Side-chain changes in a nanobody against bacterial 50S ribosomal protein L29

An arginine in the middle of a basic helical stretch is the most distinctive residue of this site on 50S ribosomal protein L29. All structures and binding outcomes here are computed rather than measured, and may be mistaken.

Target sequence: MAGEFEDIKARLEAIEEEMADLAITRLRESIDAGGTEIPVDEKRLTRARRSIVKAIQLLEEPNSREAYDD

Starting nanobody: QVQLQESGGGSVQPGGSLTLSCAASGYWSNIDIMGWFRQAPGKENEGVAAILVDSSKTTYADSVKGRFTISRDNAKDTVYLRMNSLKPEDTAIYYCASLAVDRDFSSATDYWGQGTQVTVSS

The predicted pose of the binder on its target:
């Protein structure tokens, strides 16, 4: 895979880290506010975060072991 | 489809310790978040602790900070809640919860265990 994909993957990883920080902050805020269930906004954020994780996985160089990917 | 099974509940004296376990099954589920809620008699359900599965970032209710630790087994879809310095106020049914996406990412669904009783009494 060309270095171009490596750079794009790194930027996605940075974005995913920012989104993870947001997710944990929102969970803390919900707990502090006495929320009785998982917030609806958290579901949308989870879908976005898992989509980015999948994109990162697809940009990884294929494993030499030929293992089935996620 | 995620199924959650809690274990480790029981009775303990104030100041004691317990560790709860929550095993998630559903081999192809894309679990993002796991955590614990609790419900004391006559009270509403409240969040206790949560962990983001990939990054291991955690958060806690103020009432349990410094006493409880949520962690994940890297080899399995299992989370733990180590509870130290237990107080009578911690008496509750503890529920494991998870948030997972479908394989096509079209929805995120929360899954809940059946609960495990923790009783702290003098």
């Amino acid at each position: 895979m060309a270095g171009e994909f490596e750079d794009i993957k790194a930027r996605l990883e940075a974005i995913e880290e920012e989104m993870a920080d947001l997710a944990i902050t929102r969970l803390r805020e919900s707990i502090d506010a006495g929320g009785t269930e998982i917030p609806v906004d958290e579901k949308r954020l989870t879908r976005a975060r898992r989509s980015i994780v999948k994109a990162i996985q697809l940009l990884e160089e294929p494993n030499s072991r030929e293992a089935y990917d996620d | 489809q995620v199924q959650l099974q809690e274990s480790g509940g029981g009775s303990v004296q104030p100041g004691g310790s317990l560790t709860l376990s929550c095993a998630a099954s559903g081999y192809w589920s894309n679990i993002d978040i796991m955590g614990w809620f609790r419900q004391a008699p006559g009270k509403e359900n409240e969040g206790v602790a949560a962990i983001l599965v990939d990054s291991s970032k955690t958060t806690y209710a103020d009432s349990v900070k410094g006493r409880f630790t949520i962690s994940r087994d890297n080899a399995k879809d299992t989370v733990y809640l180590r509870m130290n310095s237990l107080k009578p106020e911690d008496t509750a049914i503890y529920y494991c919860a998870s948030l997972a996406v479908d394989r096509d990412f079209s929805s995120a669904t929360d899954y809940w265990g059946q609960g495990t009783q923790v009783t702290v009494s003098s």

Numbering is sequential along each chain and follows no antibody scheme. The arginine is target R50, which initially pairs with binder D32 and D54 and touches binder V101 and F105. Target K43, R47, R49 and K54 complete the basic stretch. The site also includes a helical face bearing I24, L27 and the acidic E17 and D21, and a loop from G35 to I38.

Candidate 1. With N30S+T58S+D110L, predicted binding is reduced relative to the start. Binder S30 gains a hydrogen bond to target R50, while position 58 stays peripheral. In CDR3, L110 rests against target I38 but gives up the salt bridge to K43, a plausible cost that this combination does not isolate.

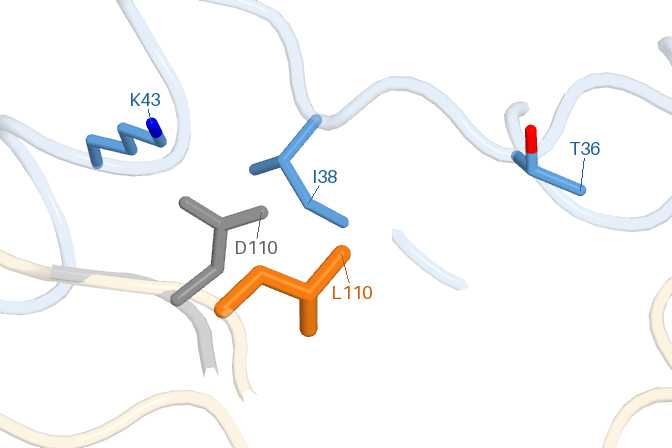
D110L is shown with the old side chain gray, the new one orange, and target T36, I38 and K43 blue. The close-ups each come from a single predicted structure, whose polar contacts are dashed; the text goes by what most predictions agree on, which may be fewer bonds.

Candidate 2. A97F is expected to be a much weaker binder. The ring, at the base of CDR3, presses on target I38, which alanine only grazes. Binder F37 loses target T36 and E37, suggesting that the added bulk disturbs the framework's fit against the loop, despite new contacts elsewhere.

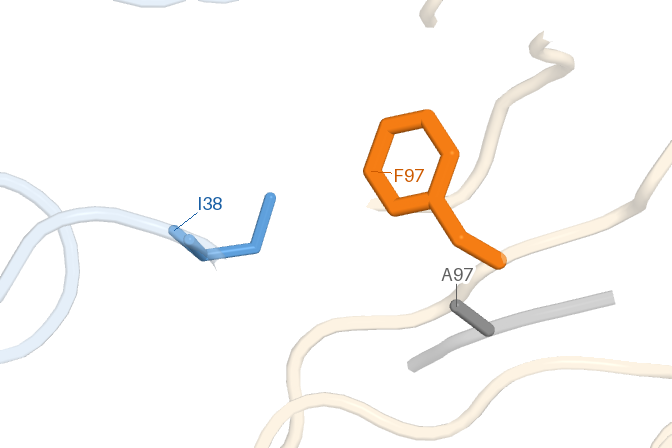
A97F is shown beside target I38.

Candidate 3. M34F leaves predicted binding essentially unchanged. Neither side chain at this CDR1 position makes lasting contact with the target, and the starting design remains the running best.

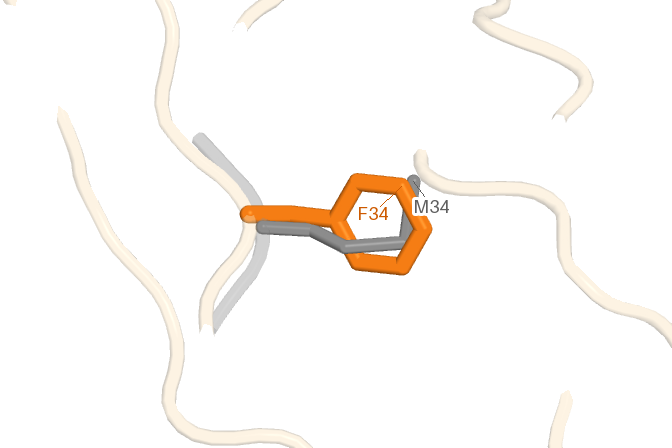
M34F is shown with no target residue near enough to draw.

Candidate 4. With T58G+L99I+F105Y, the modelled interface deteriorates. In CDR3, Y105 reproduces the contacts of phenylalanine, whereas I99 keeps target I38 and T46 but loses E42 and K43. The different branching of isoleucine may be responsible, although glycine at 58 could also loosen CDR2.

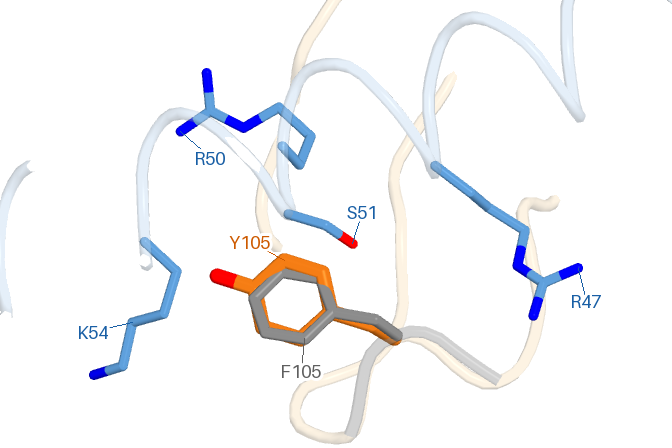
F105Y is shown with target R47, R50, S51 and K54.

Candidate 5. For S29V+L99E+S107R, computed binding goes up, and this becomes the running best. Binder E99 retains packing against target I38, K43 and T46 and adds a hydrogen bond to T46, while binder D32 loses its own. Binder V29 has no stable contact and R107 only brushes target R47. A carboxylate beside a hydroxyl and a lysine is thus the likeliest explanation, though no change is tested alone.

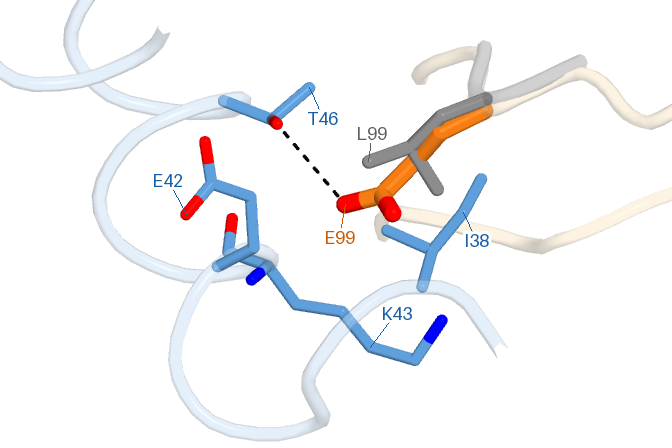
L99E is shown among target I38, E42, K43 and T46.

Candidate 6. N30S+S98D+E99G greatly reduces predicted binding. The complex cannot be modelled reliably, so the new contacts are unknown. Glycine removes the side chain that engages target I38, K43 and T46, and binder D98 may put a charge near the nonpolar target I38.

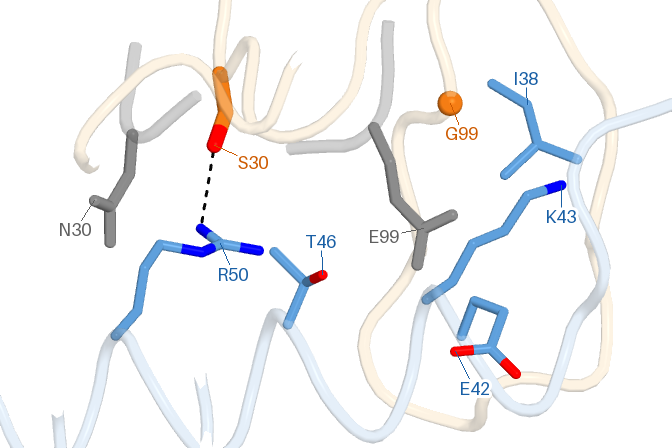
E99G and N30S are shown with target I38, E42, K43, T46 and R50.

Candidate 7. With D32K, computed binding goes down sharply. The CDR1 aspartate forms salt bridges with target R49 and R50. Lysine still lies against target T46 and R50 but sets a positive charge beside the arginine, and binder D54 also loses its bridge to R50. This single change points to charge complementarity as the position's main contribution.

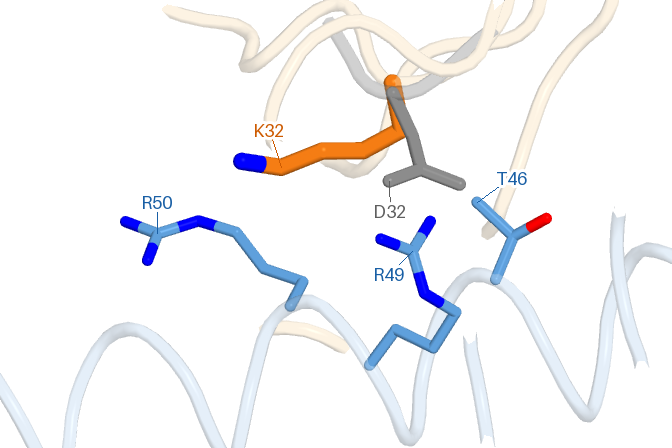
Binder D32K is shown with target T46, R49 and R50.

Candidate 8. E99L+F105G+D110N is expected to be a weaker binder. Binder L99 touches only target I38, and N110 trades the salt bridge with target K43 for a hydrogen bond to the I38 backbone. Binder G105 keeps its backbone hydrogen bond to target R47 but has no ring to cover R50, S51 and K54. Any of these losses could contribute.

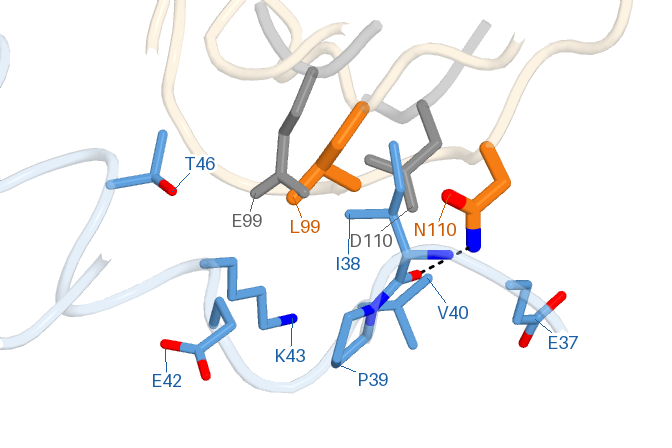
E99L and D110N are shown with target residues including I38, K43 and T46.

Candidate 9. V101Y makes the modelled interface deteriorate markedly. The CDR3 valine nestles among target T46, R47 and R50, whereas tyrosine reaches only T46. Binder F37 and N45 also lose interactions with the target loop, so the ring may be too large to fit without shifting the nanobody.

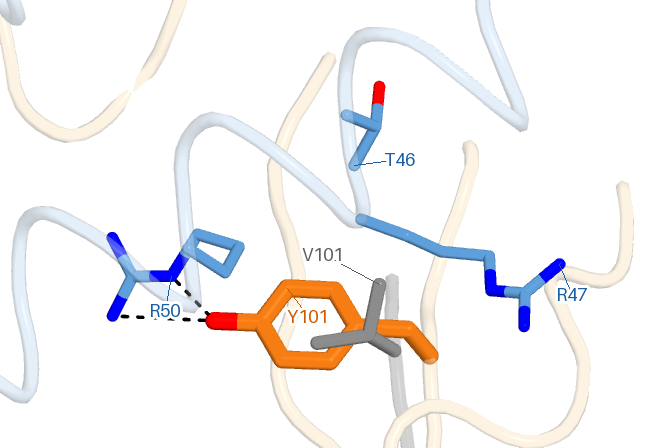
V101Y is shown with target T46, R47 and R50.

Candidate 10. With S98A+R103Y+D110E, predicted binding is reduced. Binder positions 98 and 103 make little or no contact before or after. Binder E110 hydrogen-bonds to the backbone of target I38, but loses the K43 salt bridge and approaches the acidic E37. Side-chain length therefore seems to matter here as well as charge.

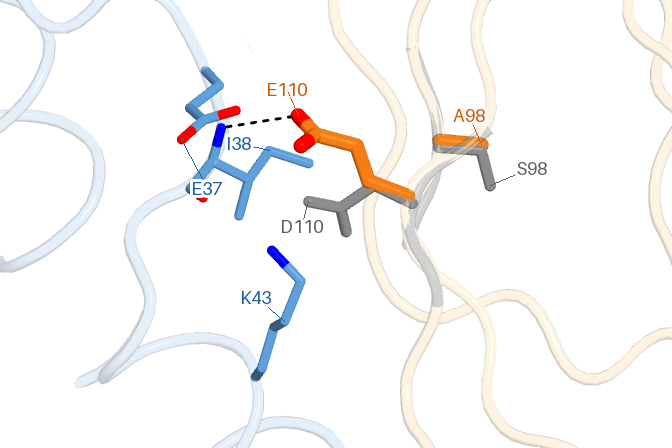
D110E and S98A are shown with target E37, I38 and K43.

Candidate 11. K57W+S106D+D110E is expected to be a far weaker binder. No dependable placement on the target emerges, leaving the cause uncertain. In CDR2, K57 pairs with target E17 and D21, which an uncharged tryptophan cannot do, and D110E may again forfeit the bridge to target K43.

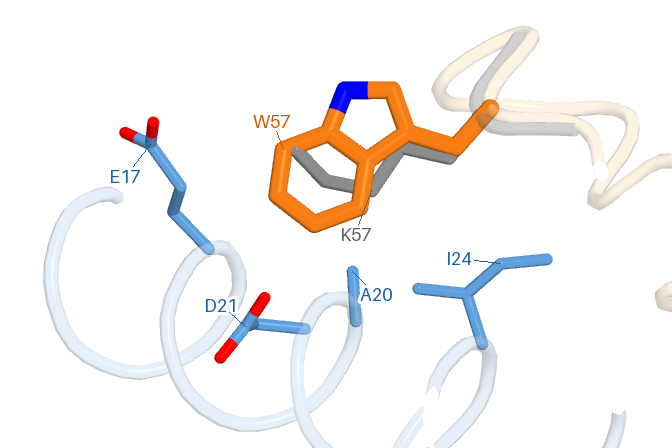
K57W is shown with target E17, A20, D21 and I24.

Candidate 12. For I33S+D54W+T59Y, computed binding goes down steeply. Binder W54 finds new packing on target E16, V53, I56 and Q57, and binder Y59 hydrogen-bonds to target D32. However, serine at 33 loses target L27 and E42, and neither binder position 32 nor 54 still bridges to target R50. The added aromatic surface apparently cannot compensate.

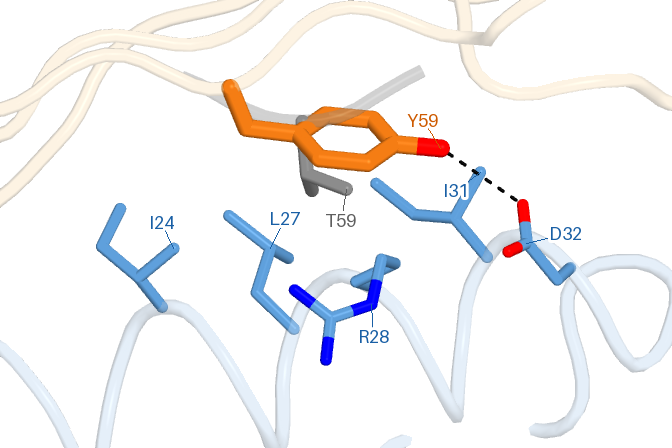
T59Y is shown with target I24, L27, R28, I31 and D32.

Candidate 13. T59N strongly reduces predicted binding. The CDR2 threonine sits against target I24, L27 and R28, and with asparagine the bound arrangement is no longer well defined. A polar amide is probably a poor substitute for threonine's methyl group on this largely nonpolar patch.

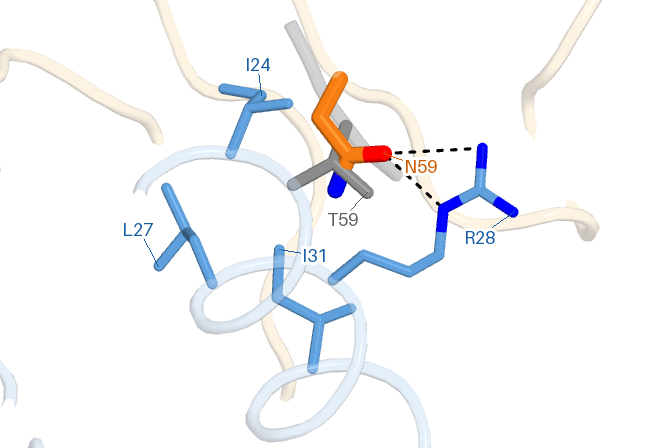
T59N is shown with target I24, L27, R28 and I31.

Candidate 14. With T109E, computed binding holds about level, and the change is not kept. Both side chains at this CDR3 position merely skim target K43. The added negative charge forms no salt bridge, which may be why it brings no benefit.

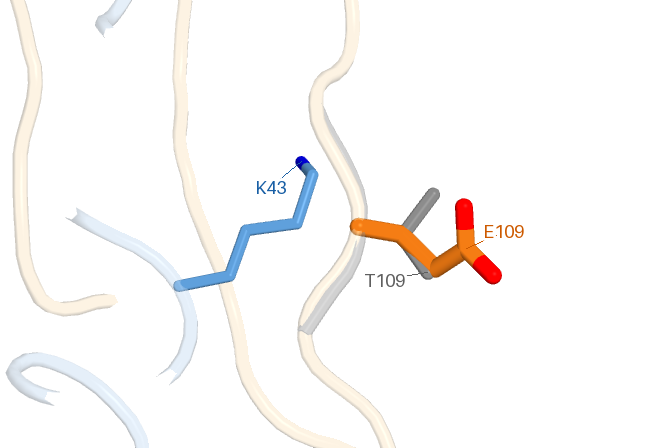
T109E is shown near target K43.

Candidate 15. With S55P, predicted binding is improved, and this becomes the running best. The contacts do not explain the gain: the CDR2 serine scarcely reaches target A20, proline has no persistent partner, and the bridge from binder D54 to target R50 is among the interactions lost. Proline may stiffen the loop in a favorable shape.

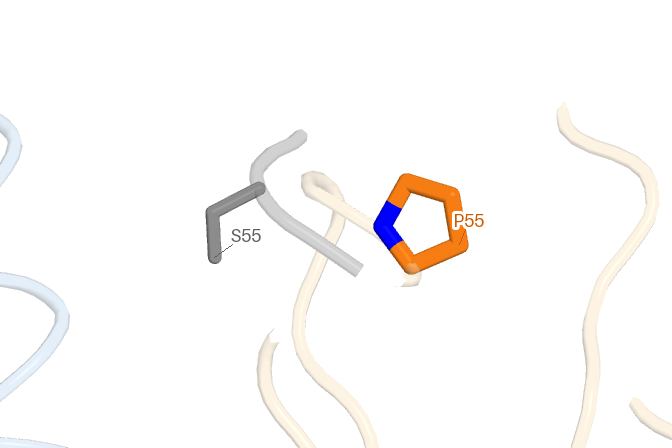
S55P is shown with the old binder laid onto the new pose and no target residue near enough to draw.

Candidate 16. I33R+L52I+A108F is expected to be a much weaker binder. No trustworthy model of the complex results. Arginine replaces the CDR1 isoleucine that lies against target L27, I38 and E42, and may be poorly tolerated there. Altered branching beside target A20 and I24, or added bulk beside K43 and R47, could also contribute.

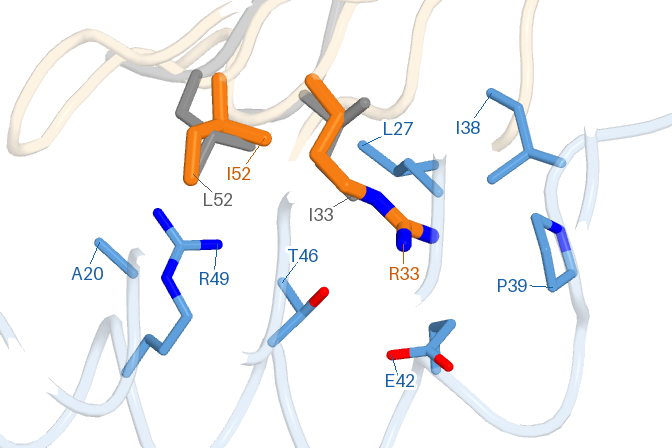
I33R and L52I are shown with target residues including A20, L27, I38, E42 and R49.

Candidate 17. With I33D, the modelled interface deteriorates severely. Aspartate gains a salt bridge to target R49 but abandons L27, I38 and E42, and neighboring binder D32 loses its packing against target R50. Nonpolar contact appears to be worth more at this position than an added ion pair.

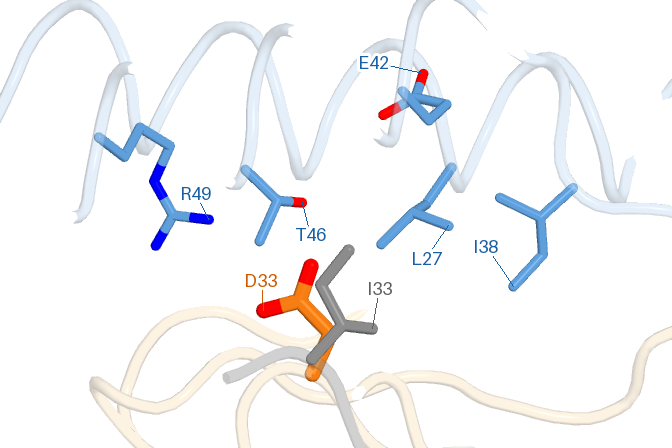
I33D is shown with target L27, I38, E42, T46 and R49.

The best design overall is candidate 15, which carries S29V+S55P+L99E+S107R. Its predicted binding is improved over the start, and its interface is modelled with confidence.

Final sequence: QVQLQESGGGSVQPGGSLTLSCAASGYWVNIDIMGWFRQAPGKENEGVAAILVDPSKTTYADSVKGRFTISRDNAKDTVYLRMNSLKPEDTAIYYCASEAVDRDFSRATDYWGQGTQVTVSS

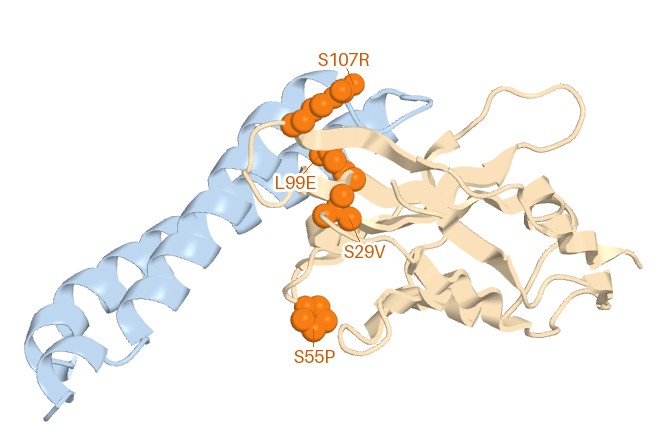
The final complex is shown with the target pale blue, the binder pale orange, and side chains that differ from the start as orange spheres.

The predictions favor a binder that matches the target's charges around a closely fitted nonpolar center. Against the basic stretch, they favor binder D32 facing target R49 and R50, and binder E99 and D110, which both pair with target K43 in the final model. Binder K57 complements target E17 and D21, and an aromatic ring at binder 105 covers target R50, S51 and K54. Of these preferences, only that at position 32 rests on an isolated change.

For packing, the predictions favor hydrophobic I33 against target L27 and I38, T59 against target I24 and L27, compact V101 among target T46, R47 and R50, and small A97 near the target loop that binder F37 covers. Proline at binder 55 helps without steady contact. They disfavor a positive charge at binder 32, a charged residue at 33, an amide at 59, large rings at 97 or 101 and, more tentatively, replacements at 110 that give up the salt bridge to target K43.